# Substitutions in a minibinder against a Bacteroidota ECF-type sigma factor

Target, an RNA polymerase ECF-type sigma factor from Bacteroidota (possibly one domain of it): MDFSELYLTYYSKLVRFAKEFVILEEDAENITQDVFTDLWAKRDSMDRIENMNAYLFRLIKNRCLDHLKHKMFEQKYIESVQTSFEIEMSLKLQSLNRFDVSDISEGNETEMLVRNAINSLPRKCRDIFLLSRVEGLKYREISERLGISVNTVECQMGIALKKLRVKLNICLAA

Starting minibinder, 65 residues: SAWLVGQIFLADDEEAQREFREAMREYARRSLSGEISPGRADRELIRIVFELYRESQARAARRRQ

Predicted structure:
Amino acid sequence: MDFSELYLTYYSKLVRFAKEFVILEEDAENITQDVFTDLWAKRDSMDRIENMNAYLFRLIKNRCLDHLKHKMFEQKYIESVQTSFEIEMSLKLQSLNRFDVSDISEGNETEMLVRNAINSLPRKCRDIFLLSRVEGLKYREISERLGISVNTVECQMGIALKKLRVKLNICLAA
Amino acid sequence: SAWLVGQIFLADDEEAQREFREAMREYARRSLSGEISPGRADRELIRIVFELYRESQARAARRRQ
Repeated sequence: MDFSELYLTYYSKLVRFAKEFVILEEDAENITQDVFTDLWAKRDSMDRIENMNAYLFRLIKNRCLDHLKHKMFEQKYIESVQTSFEIEMSLKLQSLNRFDVSDISEGNETEMLVRNAINSLPRKCRDIFLLSRVEGLKYREISERLGISVNTVECQMGIALKKLRVKLNICLAA
Repeated sequence: SAWLVGQIFLADDEEAQREFREAMREYARRSLSGEISPGRADRELIRIVFELYRESQARAARRRQ
């Protein structure tokens, strides 16, 4: 798995995680970019990472922790001792410190079922599904990237969702 | 992922997506605070996805009448 594939696969997922713990959306994006900058620096060793999902979530967690600690220090320096902002940041910091990244990895049965269902899709509709729902590209952007019509993107998305819903409804809804 | 399950099942319903995002925030807080394990939170969120999906399907059926 090369760096571009990792970036496209994980960027939106990590940004959404960071947005749950930091106040400003631009900070979540900056923190996520820092994670990928760190990964780029280590790109020659990426093959030795056994659980990329857990590794990336550990990186984003640690950077969110550092960000929250820094924001609390800045607030204390400004001498605003007890604000709703500082209270919220303290609660987020406590919650994030207790987060165990290994529990994401331990809940792998559901993730494996979902991943296997996605991997069972024909390549065309799988690629379109991932670009749209994981990477967040608009249908026009997917159309341009893949060199296909917007109508084809819509059709393949519908096929992908239908196939996934059938398979996962059987596996998960019981 | 419950997040991926939500991306699959709730793709056609923005109200359901909004409700699911709120549920994810709540369960993430509870999991990080230690109130609920991450694995349990994931299972609860998946149940919520299917609940929202059923409601979304029911709304769609009513519109066709």

The site was largely helical. In the starting model, binder helix 1 lay against a hydrophobic surface that included target Val114, Phe129, Val134, Leu164 and Leu168. Two target arginines served as polar partners: Arg133 hydrogen-bonded to binder Gln7, and Arg165 formed a salt bridge with binder Asp12. Binder helix 3 also met the target, at Thr110 and from Arg165 to Ala173.

All structures and effects on binding were computed rather than measured, with each outcome reflecting how a structure prediction judged the interface. Every design was made from, and compared with, the best one so far, called the parent.

## Design 1: Gly34Ser, Phe50Ile, Tyr53Gln

Predicted affinity fell with Gly34Ser, Phe50Ile and Tyr53Gln. On binder helix 3, Phe50 had rested against target Asn169, Leu172 and Ala173, and Tyr53 against Arg165. Ile50 found no stable partner, Gln53 only grazed Asn169, and loop residue 34 lost its faint contact with target Arg98. The binder shifted, perhaps because the smaller side chains could not replace the broad aromatic faces.

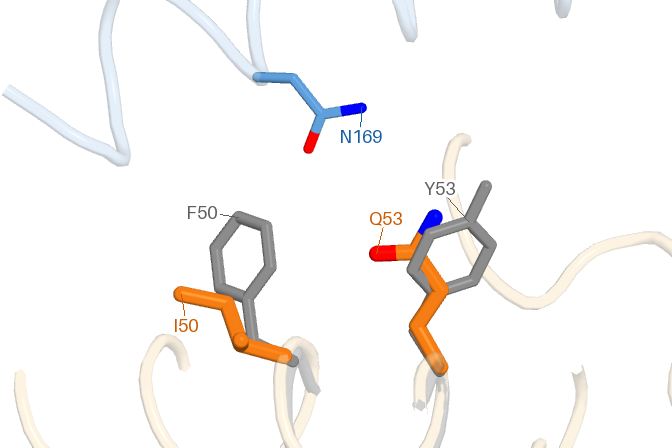
Phe50Ile and Tyr53Gln near target Asn169, with the parent overlaid on the new pose, old side chains gray, new ones orange and target residues blue. Only one of the repeated predictions is pictured each time, with dashes for its possible hydrogen bonds; the description keeps to bonds found in a majority of the models.

## Design 2: Gln7Met, Pro38Phe, Ile46Leu

Together, Gln7Met, Pro38Phe and Ile46Leu were predicted to be harmful, and the binder could not be placed reliably. Methionine cannot reproduce the amide hydrogen bond of Gln7 to target Arg133, which was one plausible cost. On binder helix 3, Ile46 had touched target Thr110, while Pro38 had no consistent partner.

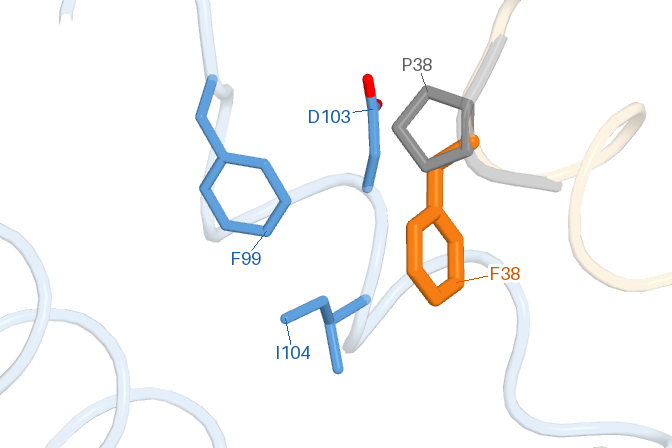
Pro38Phe overlaid on the parent's pose, near target Phe99, Asp103 and Ile104.

## Design 3: Leu4Asp, Arg29Met, Asp42Gly

The design carrying Leu4Asp, Arg29Met and Asp42Gly underperformed in silico and gave no dependable pose. Leu4 in helix 1 had leaned on target Val114, so aspartate probably brought a charge to a nonpolar surface. Binder Arg29 and Asp42 had made no lasting contacts, although glycine may have loosened helix 3.

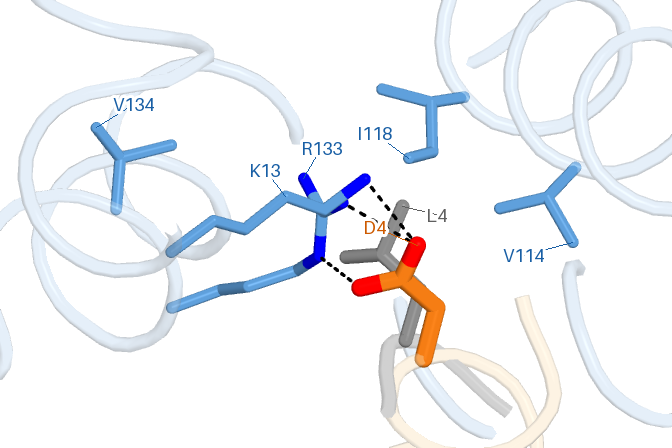
Leu4Asp with target Val114, Ile118, Arg133 and Val134.

## Design 4: Trp3Phe, Ala11Ser, Asp42Tyr

The predicted effect of Trp3Phe, Ala11Ser and Asp42Tyr was negative. In helix 1, Trp3 had touched target Val134, whereas Phe3 met Ser84, Phe85 and Glu88, with a backbone hydrogen bond to Glu88. Loop residue 11 traded packing against target Leu161 for a hydrogen bond to Arg165, and position 42 remained unengaged. These contacts did not readily explain the decline.

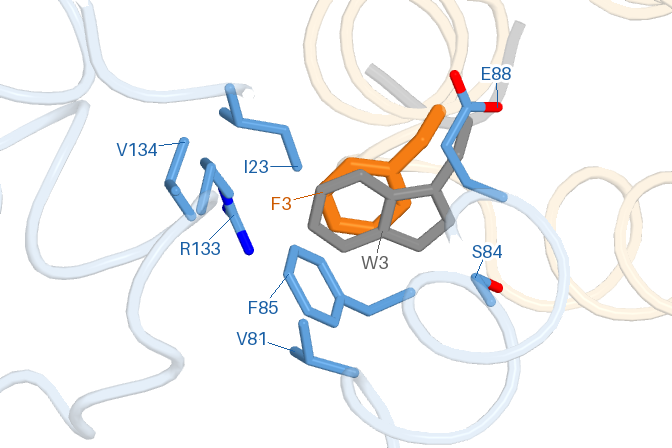
Trp3Phe among target Ser84, Phe85, Glu88 and Val134, with the parent overlaid on the new pose.

## Design 5: Ile8Leu, Arg25Val, Tyr53His

Predicted affinity was far lower with Ile8Leu, Arg25Val and Tyr53His, and the binder's placement was uncertain. Ile8 in helix 1 had nestled against target Phe129 and Leu164, its backbone bonded to Arg165. Leucine branches differently and may have fitted poorly, while histidine offered target Arg165 a smaller ring than Tyr53 had. Arg25 in helix 2 had lacked a stable partner.

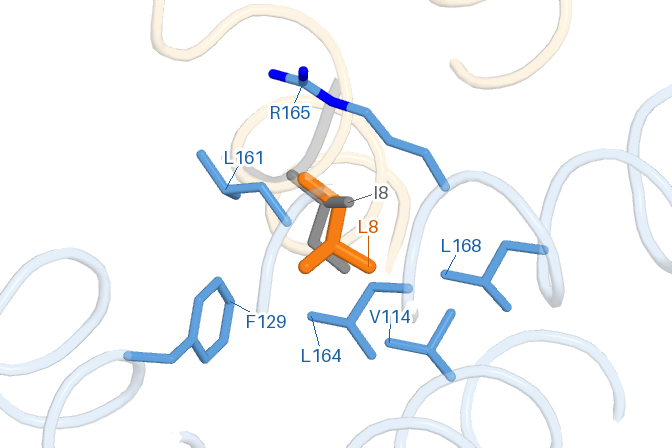
Ile8Leu overlaid on the parent's pose, beside target Phe129, Leu164 and Arg165.

## Design 6: Val5Ile, Phe9Tyr, Ser31Ala

Predicted affinity rose with Val5Ile, Phe9Tyr and Ser31Ala, and this design replaced the starting sequence as parent. In helix 1, Ile5 packed against target Val114, which the shorter valine had only brushed. Tyr9 retained the ring contacts with target Arg165 and Leu168, and added hydrogen bonds to the side chain and backbone of Asn169 and from its own backbone to Arg165. Tyrosine plausibly suited this boundary between nonpolar and polar surface.

On helix 2, previously unengaged position 31 gained a backbone hydrogen bond to target Gln94. Binder Ile8, Arg25 and Pro38 picked up target Leu168, Ile87 and Ser95, respectively, while binder Phe50 left Asn169 and Ala173. No single substitution could be credited.

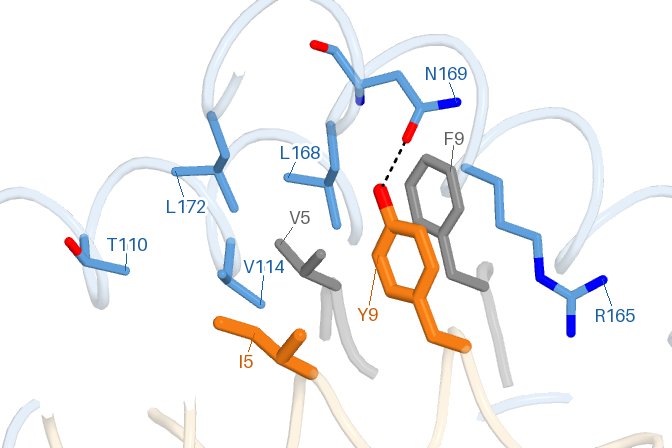
Phe9Tyr and Val5Ile with target Val114, Arg165, Leu168 and Asn169.

## Design 7: Trp3Phe, Tyr9Phe, Ala31Ser

Trp3Phe, combined with the reversions Tyr9Phe and Ala31Ser, was predicted to be harmful. The parent's Trp3 lay among target Ile23, Ser84, Phe85, Glu88 and Val134 and hydrogen-bonded to Ser84, but Phe3 merely skimmed Arg133. Phe9 still packed but made no hydrogen bonds, and Ser31 lost target Gln94. Removing the indole NH and the phenolic hydroxyl may both have mattered.

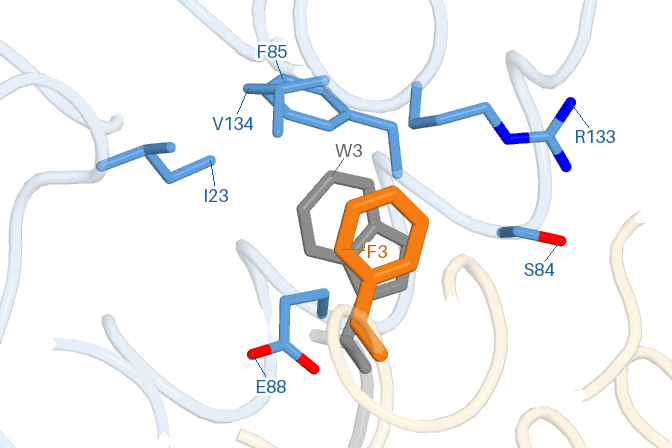
Trp3Phe with target Ile23, Ser84, Phe85 and Arg133.

## Design 8: Ala11Arg, Asp12Glu, Leu32Glu

With Ala11Arg, Asp12Glu and Leu32Glu, predicted affinity fell sharply and no trustworthy pose emerged. In the loop, Ala11 had sat against target Leu161, and arginine probably added bulk and positive charge near the target's own arginines. Glu12 kept the charge that had paired with target Arg165 but lengthened the side chain. On helix 2, Glu32 replaced a leucine that had contacted target Gln94.

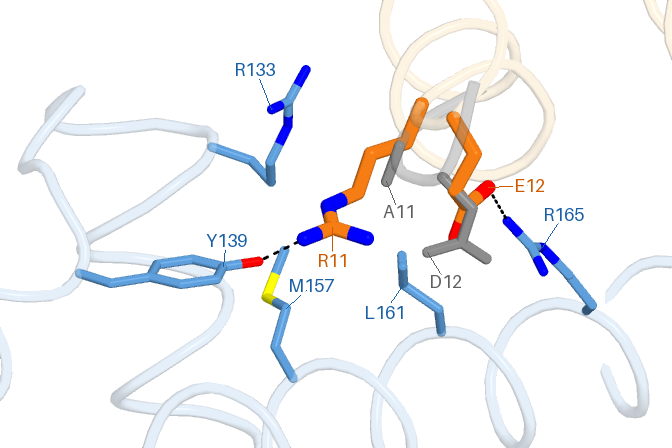
Ala11Arg and Asp12Glu near target Arg133, Leu161 and Arg165.

## Design 9: Tyr9Ala, Ala11Arg, Ala31Asn

Tyr9Ala, Ala11Arg and Ala31Asn had a strongly negative predicted effect, leaving the pose unresolved. Alanine removed the ring that had covered target Arg165 and Leu168, along with the hydroxyl available to Asn169. Binder Arg11 may again have crowded target Leu161, and the fate of the bond from position 31 to target Gln94 was unknown.

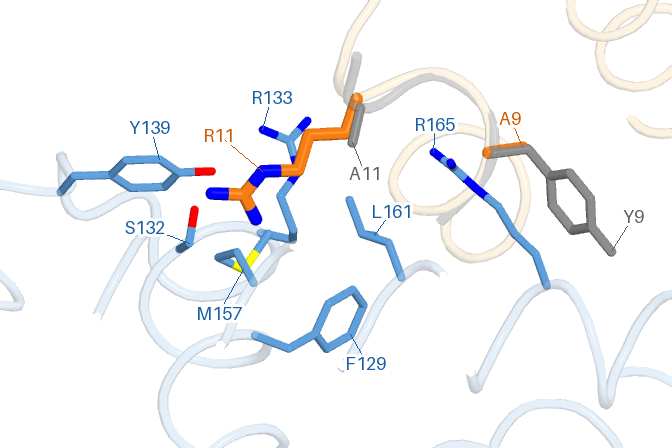
Tyr9Ala and Ala11Arg overlaid on the parent's pose, near target Arg133, Leu161 and Arg165.

## Design 10: Asp12Gly, Arg25Val, Leu32Ala

The combination of Asp12Gly, Arg25Val and Leu32Ala underperformed by a wide margin in silico, without a reliable pose. Glycine could not form the salt bridge to target Arg165 and probably made the loop more flexible. The helix 2 substitutions shortened side chains that had reached target Ile87 and Gln94.

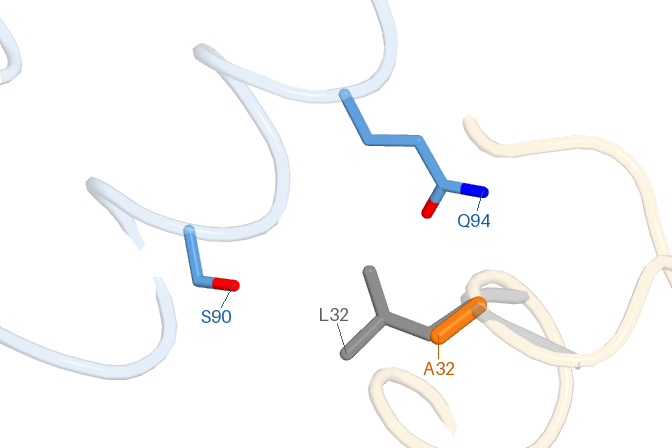
Leu32Ala overlaid on the parent's pose, beside target Ser90 and Gln94.

## Design 11: Leu4Trp, Ile5Arg, Leu10Lys

Leu4Trp, Ile5Arg and Leu10Lys, all in helix 1, were predicted to be very harmful as a set, and the new contacts could not be trusted. Leu4 had packed against target Val114 and Ile118, and Ile5 against Val114, so a bulky ring and a charge probably suited this aliphatic patch poorly. Leu10 had only brushed target Arg165.

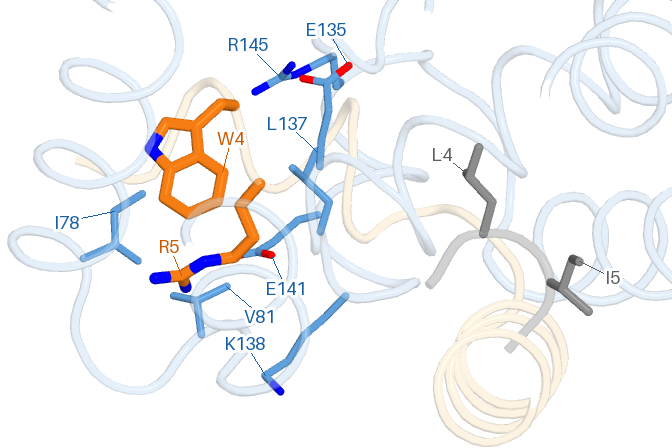
Leu4Trp and Ile5Arg overlaid on the parent's pose, with target Ile78, Val81, Glu135 and Leu137.

## Design 12: Ile5Phe, Ile8Val, Ala31Thr

Predicted affinity was much lower after Ile5Phe, Ile8Val and Ala31Thr. Phe5 reached beyond target Val114 to Thr110, Leu168 and Leu172, and Val8 kept the partners of Ile8. Thr31, however, lost the backbone bond to target Gln94, binder Tyr9 lost its bond to the Asn169 backbone, and binder Pro38 left Ser95. Altered side-chain sizes may have unsettled the fit, though the contacts only partly explained so large a drop.

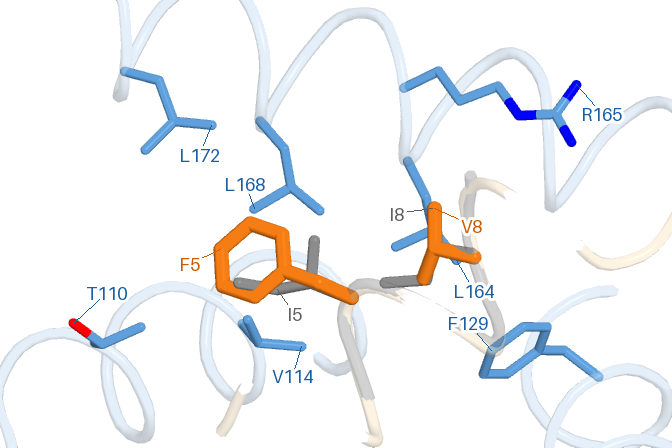
Ile8Val and Ile5Phe against target Val114, Phe129, Leu164 and Leu168.

## Design 13: Ser1Ala, Glu15Arg, Tyr27Arg

The design with Ser1Ala, Glu15Arg and Tyr27Arg outperformed the parent in silico and took its place. At the N terminus, Ala1 gave up serine's side-chain hydrogen bond to target Glu111, kept the backbone bond and packing there, and added contact with Thr110. On helix 2, where neither old residue had a stable partner, Arg15 remained unengaged and Arg27 just grazed target Leu91. The added positive charge might have complemented acidic target residues, but the contacts did not establish a cause.

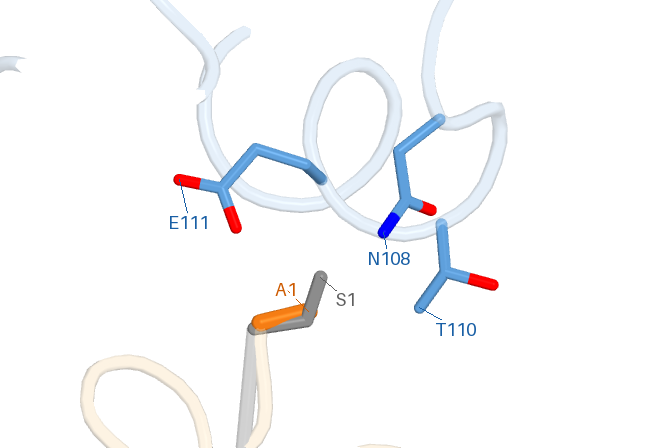
Ser1Ala beside target Asn108, Thr110 and Glu111.

## Design 14: Leu4Lys, Gly34Ala, Pro38Leu

Predicted affinity fell steeply with Leu4Lys, Gly34Ala and Pro38Leu, and the binder had no well-defined placement. Leu4 had contacted target Val114 and Arg115, both unpromising neighbours for lysine. Pro38 had rested on target Gln94, Ser95 and Arg98, with Gly34 lightly touching Arg98. Replacing both glycine and proline may also have reshaped the turn into helix 3.

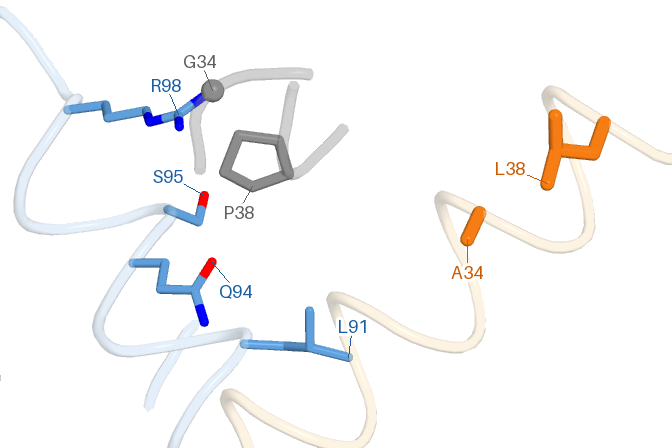
Pro38Leu and Gly34Ala overlaid on the parent's pose, near target Gln94, Ser95 and Arg98.

## Design 15: Trp3Phe, Ile5Phe, Ala31Ser

Trp3Phe, Ile5Phe and Ala31Ser had a negative predicted effect. Phe3 lost tryptophan's packing and its bonds to target Ser84, barely reaching Phe85 and Arg133. Ser31 lacked the backbone bond that Ala31 made to target Arg98 in this parent. As in design 12, Phe5 touched more of the target while binder Tyr9 lost its bond to the Asn169 backbone, suggesting that the larger ring disturbed its neighbour.

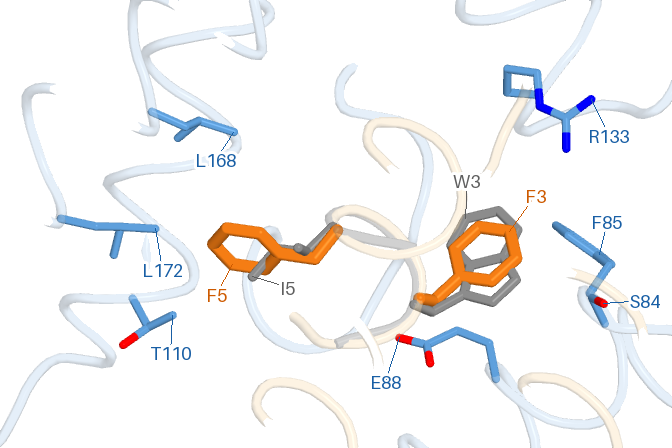
Trp3Phe and Ile5Phe with target Ser84, Phe85, Leu168 and Leu172.

## Design 16: Arg25Ser, Arg27Val, Ala28Thr

Predicted affinity was lower with Arg25Ser, Arg27Val and Ala28Thr in helix 2. Ala28 had fitted against target Leu91 and the arginines had made glancing contacts, but none of the replacements engaged the target consistently. Binder Trp3 also lost target Ile23 and a bond to Ser84, and binder Arg21 lost Thr83. Valine and threonine are β-branched and less favorable in helices, so they may have disturbed this segment.

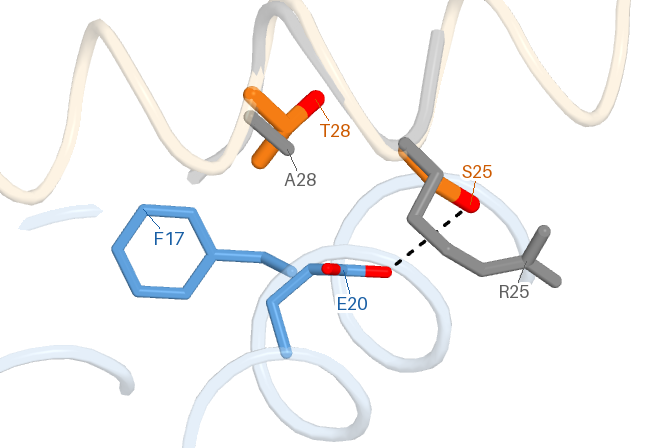
Ala28Thr and Arg25Ser with target Phe17 and Glu20, the parent overlaid on the new pose.

## Design 17: Leu4Ile, Ala11Phe, Ala31Asp

Leu4Ile, Ala11Phe and Ala31Asp were jointly predicted to be highly harmful. Ile4 kept target Val114 and exchanged Arg115 for Phe129, while Phe11 added target Met157 to Arg133 and Leu161. Asp31 lost the backbone bond to target Arg98 and formed no salt bridge in its place. Binder Trp3 lost Ile23 and its hydrogen bonds to Ser84, so the extra local packing may have come at the expense of the wider fit.

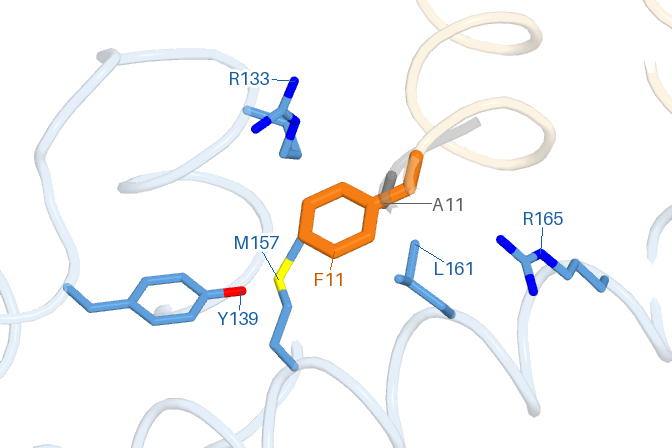
Ala11Phe among target Arg133, Met157 and Leu161.

## The final design

Design 13 was the best overall, with a confidently modelled interface and far higher predicted affinity than the start. It carried Ser1Ala, Val5Ile, Phe9Tyr, Glu15Arg, Tyr27Arg and Ser31Ala.

Final sequence: AAWLIGQIYLADDERAQREFREAMRERARRALSGEISPGRADRELIRIVFELYRESQARAARRRQ

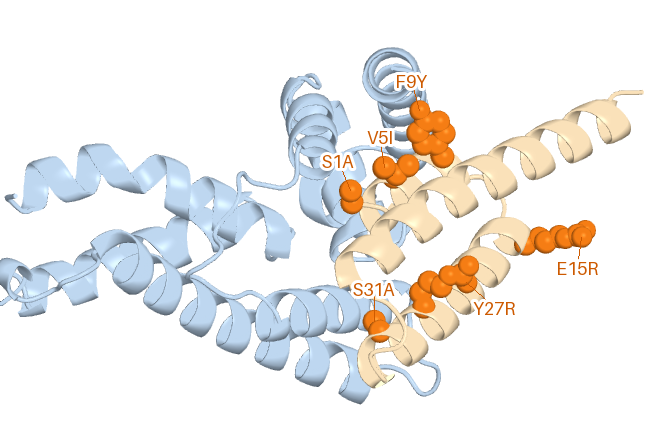
The whole final complex, with the target pale blue, the binder pale orange and side chains that differ from the start as orange spheres.

## What the target wants from a binder

Because substitutions always came in groups, preferences at single positions remain inferences. The predictions favor an interface built on binder helix 1, with aliphatic Leu4, Ile5 and Ile8 covering target Val114, Phe129, Leu164 and Leu168. Beside them, they favor aromatic residues that can also hydrogen-bond: Trp3 at target Ser84 and Tyr9 at target Asn169. Binder Gln7 and Asp12 supply polar partners for target Arg133 and Arg165.

Alanine is favored at binder positions 11, 28 and 31, facing target Leu161, Leu91 and Arg98. Binder Arg21, Met24, Leu32 and Pro38 extend the interface along target residues 83 to 98.

The predictions disfavor combinations that put charge at binder positions 4 or 5, place phenylalanine at 3 or 5, enlarge those alanines, or replace Ile8, Asp12 or Pro38. Extra contacts at one residue did not raise predicted affinity when the hydrogen bonds of Trp3 or Tyr9 were lost along the way.